# A nanobody against a DM2 domain-containing protein

An isoleucine stands on a strand of the target, a DM2 domain-containing protein from flowering plants (Mesangiospermae). It offers a nonpolar surface in a site otherwise rich in aspartates and asparagines.

Target: MLSSGSIKPAQKERKPKKEREASDESPRKGKRQKGSTGFLAPLQLSDALMKFIGTGETELPRSDVVKRIWDYIKENNLQDPADKRNIICDEKLKELFEVDYFTGFTVSKLLTAHFIKMK

Starting nanobody: QVQLVESGGGLVQAGGSLRLSCAASGFTSSRNIRYWYRQAPGKEREWVAAILTNSSYIRYADSVKGRFTISRDNAKNTVYLQMNSLKPEDTAVYYCNVKLLTGAEAGYQYWGQGTQVTVSA

Predicted complex (target, then binder):
């Protein structure tokens, strides 16, 4: 038996970071892309989002931020193994989104409050 | 140092019940998610249930829904797995796991040593 409680410290696990391609603006997506508007236009970030990203940008396109959130989720293994659509917030995501968990398809909705209109 | 100690395994007849416990110590994180996994002989380890501390987030694998219930006692830093209507297919070593979500060890996971559950026909 191994019931004598000789419990060794648990081993630490981190998923290796997967190499990723940088996302560029498409050469052409028809006539719907406008300069400083739309999903690709840079928008001012809330203080909480700037703190979360931590790289100094004060403006980023929504598309870049969405990608950075998902990169963070995957690098930190925040998807629930039971249902990978569910994201369990760690400390940083909870500070940003103020929920204990969320479904992954709601990321853009959660981010809406963190993009500030340009003045 | 983080320690997880499973207990409550044993031999039980099909249709019977067991209650597993996982006592945890050695961390100060106020938010963590606790998992139960199991591994039958010759099979890969599979997830069974999850519970997030101080939250209504509870999840079960399809194979155990309606039969197993995960719960927690925060004062004892212990999670439980109540296993009812046991089947021979539930025979496995059951492991608990914690993933820390706050504090200096946020992001790390830890495993217990496991407890054997054997369900005879």
């Amino acid at each position: 038996m191994l019931s004598s409680g000789s419990i060794k410290p648990a081993q630490k696990e981190r998923k290796p970071k997967k190499e990723r391609e940088a996302s560029d603006e498409s050469p052409r997506k028809g006539k719907r892309q406008k300069g400083s508007t739309g999903f690709l236009a840079p928008l001012q970030l809330s203080d909480a989002l700037m703190k979360f990203i931590g790289t100094g940008e004060t403006e980023l396109p929504r598309s870049d931020v969405v990608k950075r959130i998902w990169d963070y989720i995957k690098e930190n293994n925040l998807q629930d193994p039971a249902d990978k659509r569910n994201i369990i917030c760690d400390e940083k995501l909870k500070e940003l989104f103020e929920v204990d968990y969320f479904t992954g398809f709601t990321v853009s909705k959660l981010l809406t409050a963190h993009f500030i209109k340009m003045k | 140092q983080v320690q997880l100690v499973e207990s409550g395994g044993g031999l039980v007849q099909a249709g019977g019940s067991l209650r597993l416990s996982c006592a945890a110590s050695g961390f100060t994180s106020s938010r963590n998610i606790r998992y139960w996994y199991r591994q039958a002989p010759g099979k890969e380890r599979e997830w069974v249930a999850a519970i997030l501390t101080n939250s209504s987030y509870i999840r079960y694998a399809d194979s155990v829904k309606g039969r197993f219930t995960i719960s927690r006692d925060n004062a004892k830093n212990t999670v439980y797995l109540q296993m009812n209507s046991l089947k021979p297919e539930d025979t496995a070593v059951y492991y608990c796991n914690v993933k820390l979500l706050t504090g200096a060890e946020a992001g790390y996971q830890y495993w217990g040593q496991g407890t054997q559950v054997t369900v005879s026909a």

Numbering runs sequentially along each chain, with no antibody scheme. All structures and changes in binding described here are computed, not measured.

That isoleucine, target I88, initially meets binder I33 of CDR1 and L52 and Y57 of CDR2. Binder R31 forms a salt bridge with target D100, while binder Y35 and W47 rest on target P81 and A82. From CDR3, K99 and L101 hydrogen-bond to the target's backbone.

Round 1. The T102S variant of the binder gains predicted affinity. Threonine at this CDR3 position only grazes target E91, whereas serine settles against it, and the backbone of neighboring binder G103 adds a hydrogen bond to the same glutamate. Removing a methyl group may let the loop sit closer. Elsewhere, binder S55 meets target D100 and binder R31 stops packing against target K94. This variant becomes the current lead.

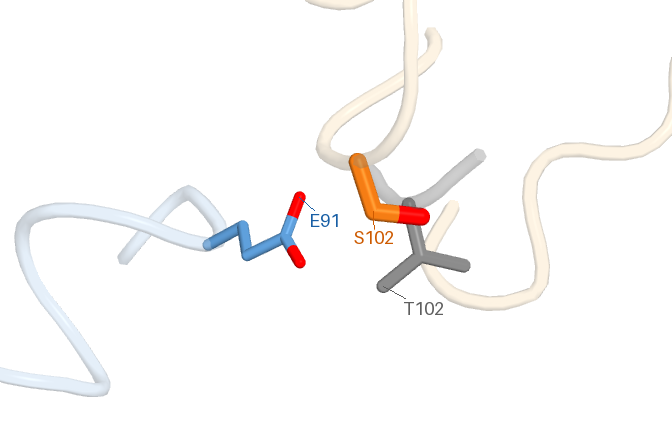
T102S beside target E91, with the old side chain in gray, the new one in orange and the target in blue. Only one of the repeated predictions is pictured each time, with dashes for its possible hydrogen bonds; the text follows the consensus of the predictions, so the two can differ.

Round 2. Against the target, the form carrying Y35W, S102I and G107Y is predicted to perform far worse than the current lead. Binder Y35 and S102 lie against target P81 and E91 beforehand, while G107 has no regular partner. All three swaps add bulk, so crowding is plausible, but the variant cannot be placed reliably and no single swap can be blamed.

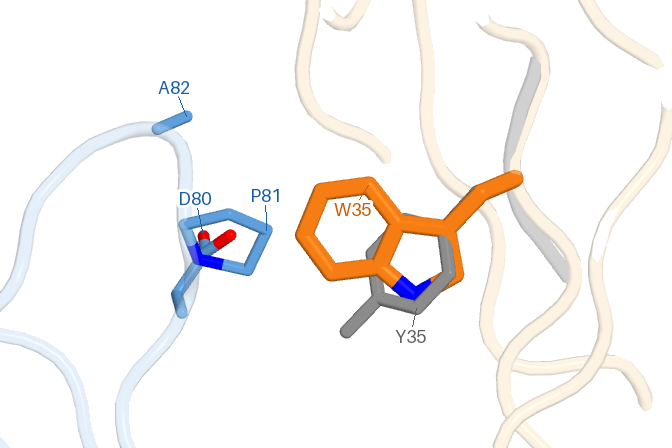
Y35W superimposed on the earlier pose, with target D80, P81 and A82.

Round 3. The S56T, Y57Q and L101M variant is expected to bind far less strongly. It gives up the tyrosine that hydrogen-bonds to target D80 and covers target I88 and Y101, along with the leucine resting on target D90. Binder S56 has only a glancing contact to lose. No dependable pose emerges to show what the replacements do.

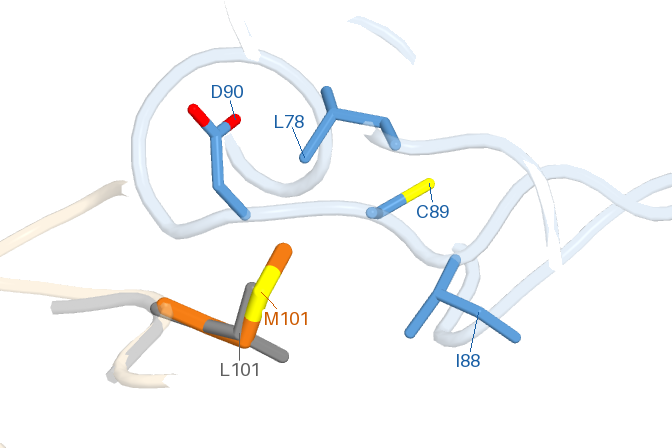
L101M laid onto the earlier pose, with target L78, I88, C89 and D90.

Round 4. The Y35T variant loses predicted affinity. The tyrosine lies against target P81, a common pairing of aromatic ring and proline, whereas threonine makes no lasting contact. It is probably too short to reach this target loop.

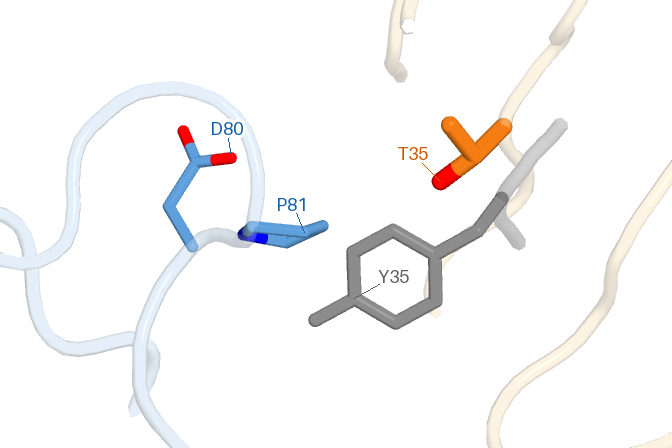
Y35T with target D80 and P81.

Round 5. With R31K, S55D and S56A, the binder is predicted to perform far worse than the current lead. Binder R31 normally pairs with target D100 and hydrogen-bonds to the backbone of target C89 and D100, a network that lysine may be unable to reproduce. S55D also puts an acid where serine touches that aspartate. Both explanations are tentative, since the swaps come together and the new pose is uncertain.

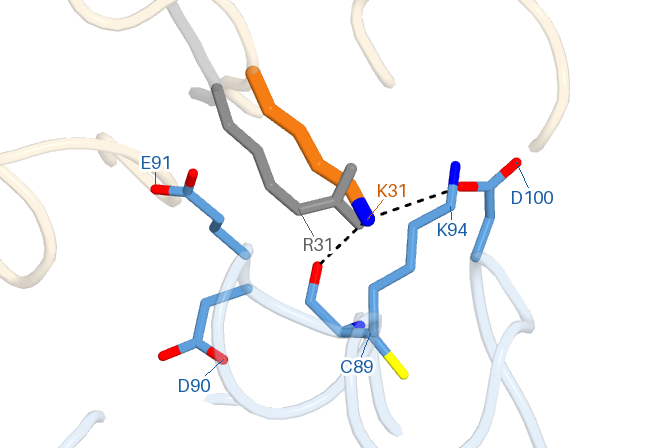
R31K among target C89, D90, E91, K94 and D100.

Round 6. The R31L, Y57K and L101T variant is expected to bind much less strongly. Each CDR has a contact residue replaced: the arginine at target D100, the tyrosine over target D80 and I88, and the leucine on target D90. No credible complex results, and the separate costs remain unknown.

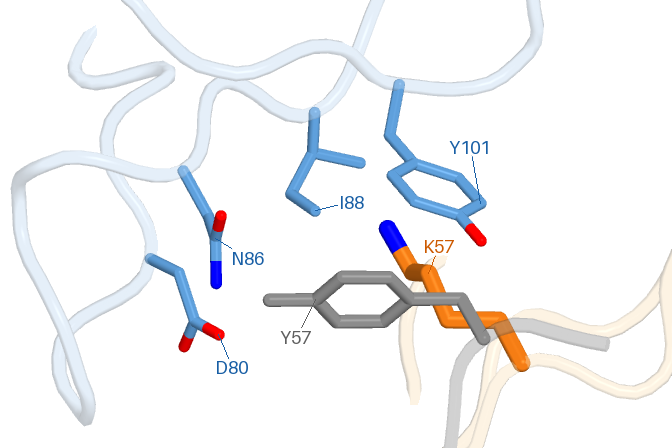
Y57K overlaid on the earlier pose, with target D80, N86, I88 and Y101.

Round 7. The Y35R variant roughly keeps its predicted affinity. Arginine leans on target P81 as tyrosine does, although binder Y57 loses its packing against target D80. Set beside the threonine result, this suggests that reach matters more here than an aromatic ring. The current lead retains Y35.

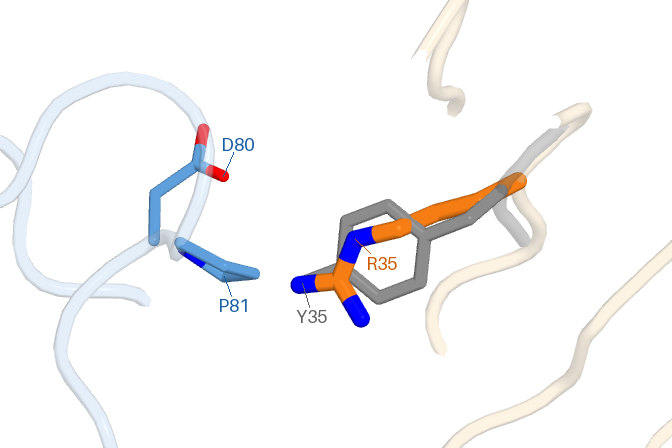
Y35R beside target D80 and P81.

Round 8. The form with S55G, L101N and Y108L performs worse than the current lead in the predictions. Binder position 55 lets go of target D100, and position 108 of target K12 and R14. The new asparagine stays on target D90 and hydrogen-bonds to the backbone of target C89, but both backbone bonds from CDR3 to target E91 disappear. The pose shifts, and fresh hydrogen bonds from binder N54 and S56 to target D100 apparently fail to compensate.

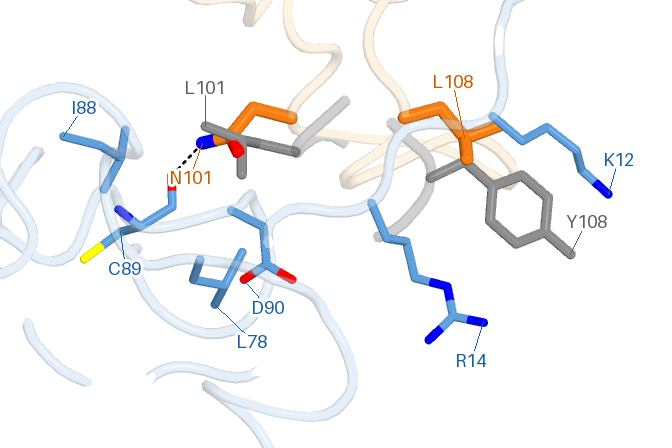
L101N and Y108L with target K12, R14, L78, I88, C89 and D90.

Round 9. The Y108K variant is predicted to bind less strongly. Tyrosine lies against target K12 and R14, whereas lysine finds no steady partner, and the binder shifts. A positive charge may be unwelcome beside these basic residues.

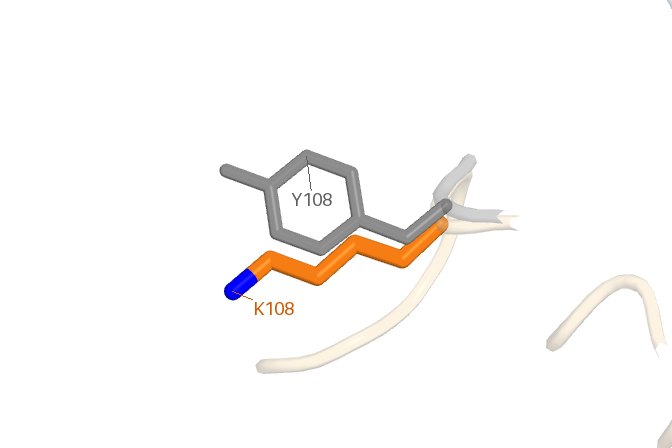
Y108K, with the old binder laid onto the new pose.

Round 10. The L52K, R59F and Y110R variant suffers a large loss of predicted affinity. In the current lead, L52 touches target I88, while R59 and Y110 only brush the target. Placing a charge against the isoleucine could be costly, but with three swaps and no trustworthy pose this remains a guess.

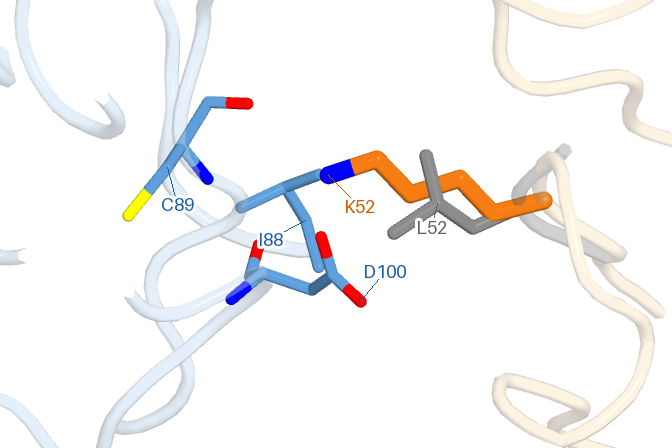
L52K superimposed on the earlier pose, with target I88, C89 and D100.

Round 11. Against the target, the K99D form is predicted to perform on a par with the current lead. Lysine hydrogen-bonds to the backbone of target N76 and N77; aspartate instead forms a salt bridge with target K15. Other contacts come and go, with binder N54 gaining target D100 and binder L52 leaving target I88. The exchanges seem to cancel, and the swap is not kept.

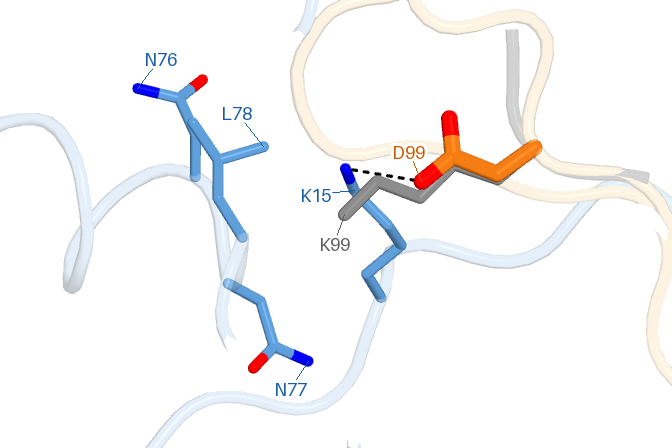
K99D with target K15, N76, N77 and L78.

Round 12. The Y57E variant is expected to bind far less strongly. This lone swap removes the ring covering target I88 and Y101 and replaces a hydrogen-bond donor to target D80 with a like charge. Either change could explain why the binder no longer finds a well-defined position.

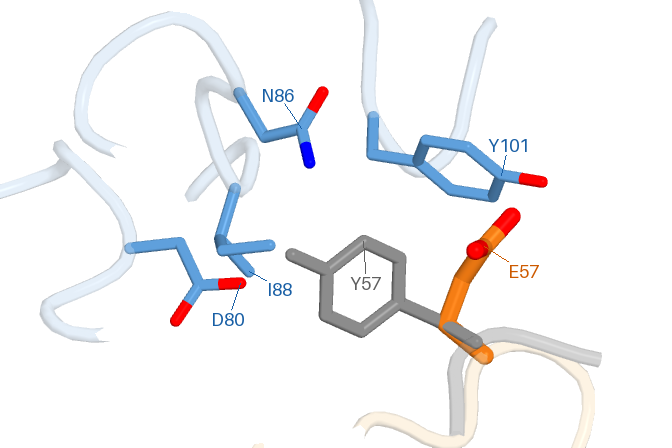
Y57E laid onto the earlier pose, with target D80, N86, I88 and Y101.

Round 13. The Y35R, K99Q and Q109T variant gains predicted affinity. Binder R35 preserves the contact with target P81 and now also forms a salt bridge with target D80. Binder Q99 keeps the hydrogen bond to the backbone of target N77, and T109 remains peripheral. Since Y35R alone is neutral and lacks this bridge, the benefit appears to depend on the accompanying swaps. All three enter the current lead.

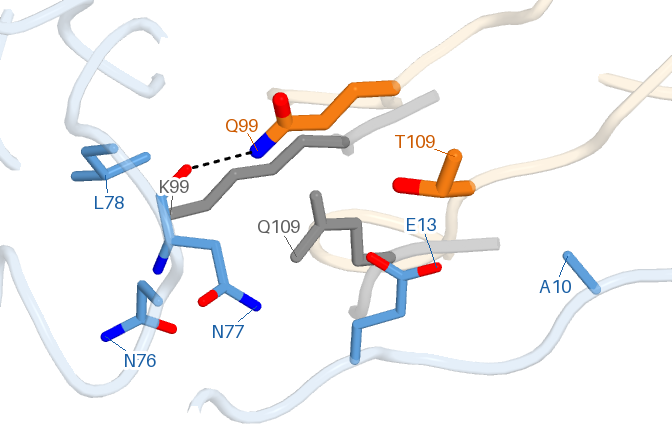
K99Q and Q109T with target A10, E13, N76, N77 and L78.

Round 14. The Y57R form is computed to perform far worse than the current lead. The tyrosine here contacts target D80, N86, I88 and Y101, and with arginine no reliable pose remains. Because both charges fail at this position, the site probably depends on the shape and hydroxyl of the neutral ring.

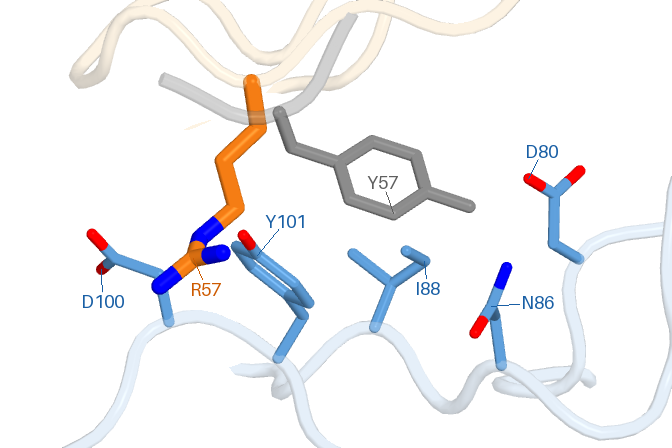
Y57R overlaid on the earlier pose, with target D80, N86, I88, D100 and Y101.

Round 15. The R34M, A106T and Y108L variant is predicted to bind more strongly. Binder T106 reaches target D90, which alanine does not, while position 108 releases target K12. Position 34 has no steady contact before or after, so contacts cannot explain any part it plays. As the pose shifts, binder N54 and S56 hydrogen-bond to target D100, binder R31 and S55 stop packing against it, and binder L52 leaves target I88. The three swaps are carried forward, with no way to divide the credit.

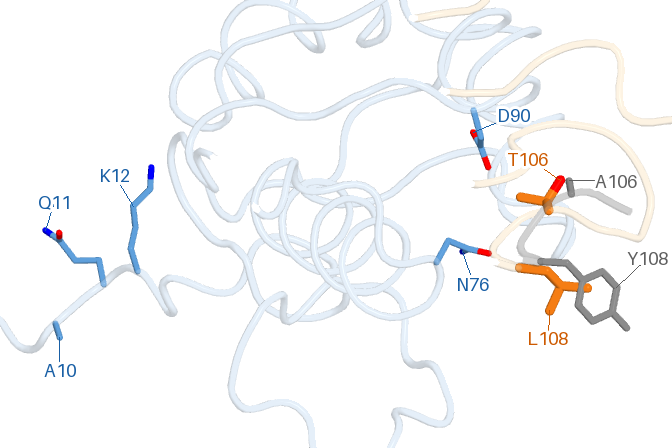
Y108L and A106T with target A10, Q11, K12, N76 and D90.

Round 16. The L101R variant loses much of its predicted affinity. Leucine rests on target D90 while its backbone hydrogen-bonds to that of target E91. Arginine might seem suited to these acids, yet it yields no convincing complex. A close fit at this backbone pairing may matter more than complementary charge.

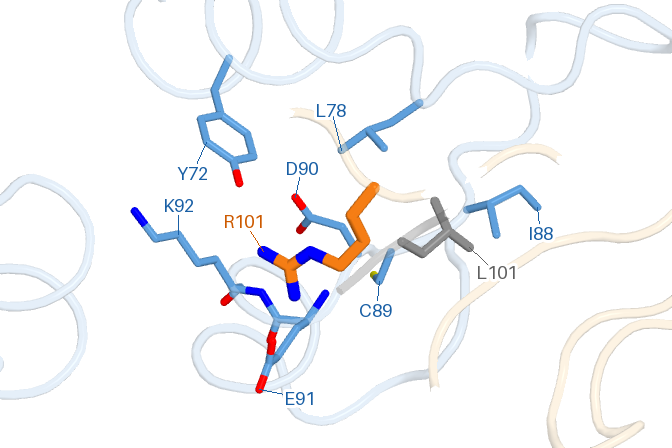
L101R laid onto the earlier pose, with target residues including L78, I88, D90 and E91.

Round 17. The form with R35K, N54A and Q99M is predicted to perform far worse than the current lead. Lysine loses the salt bridge to target D80 and scarcely reaches target P81. Alanine gives up the hydrogen bond to target D100, and methionine touches target N77 without bonding to its backbone. Together these polar losses presumably outweigh the return of binder L52 to target I88.

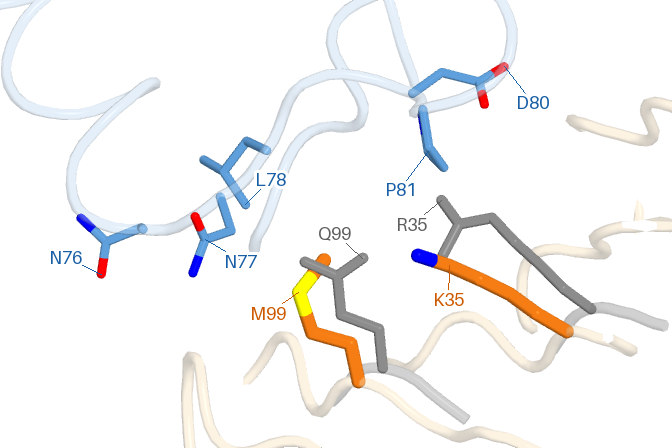
Q99M and R35K with target N76, N77, L78, D80 and P81.

The best design overall comes from round 15 and carries R34M, Y35R, K99Q, T102S, A106T, Y108L and Q109T. Its interface is modelled with confidence, and it is predicted to bind far better than the starting nanobody.

Final nanobody: QVQLVESGGGLVQAGGSLRLSCAASGFTSSRNIMRWYRQAPGKEREWVAAILTNSSYIRYADSVKGRFTISRDNAKNTVYLQMNSLKPEDTAVYYCNVQLLSGAETGLTYWGQGTQVTVSA

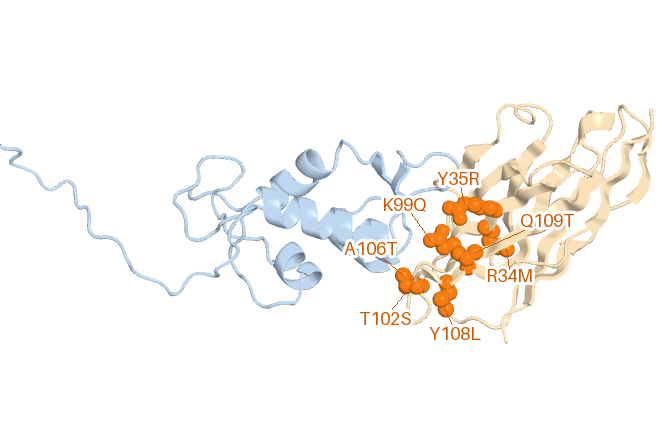
The final complex, with the target in pale blue, the binder in pale orange and the side chains that differ from the start as orange spheres.

The predictions favor a binder that covers target I88 and supplies partners for the site's aspartates. The clearest preferences are tyrosine at binder position 57, spanning target D80, N86, I88 and Y101, and leucine at binder position 101, against target D90 and E91. Position 35 does best with a side chain long enough to reach target P81, and arginine there can also engage target D80. Serine is preferred to threonine at position 102.

With support only from combined swaps, the predictions also favor binder R31, N54 and S56 around target D100, glutamine at position 99 for the target backbone, and threonine at position 106 beside target D90. They argue against either charge at binder position 57, arginine at 101, lysine at 108 and a short side chain at 35. Acidic as this site is, added positive charge appears useful only where it preserves the packing already in place.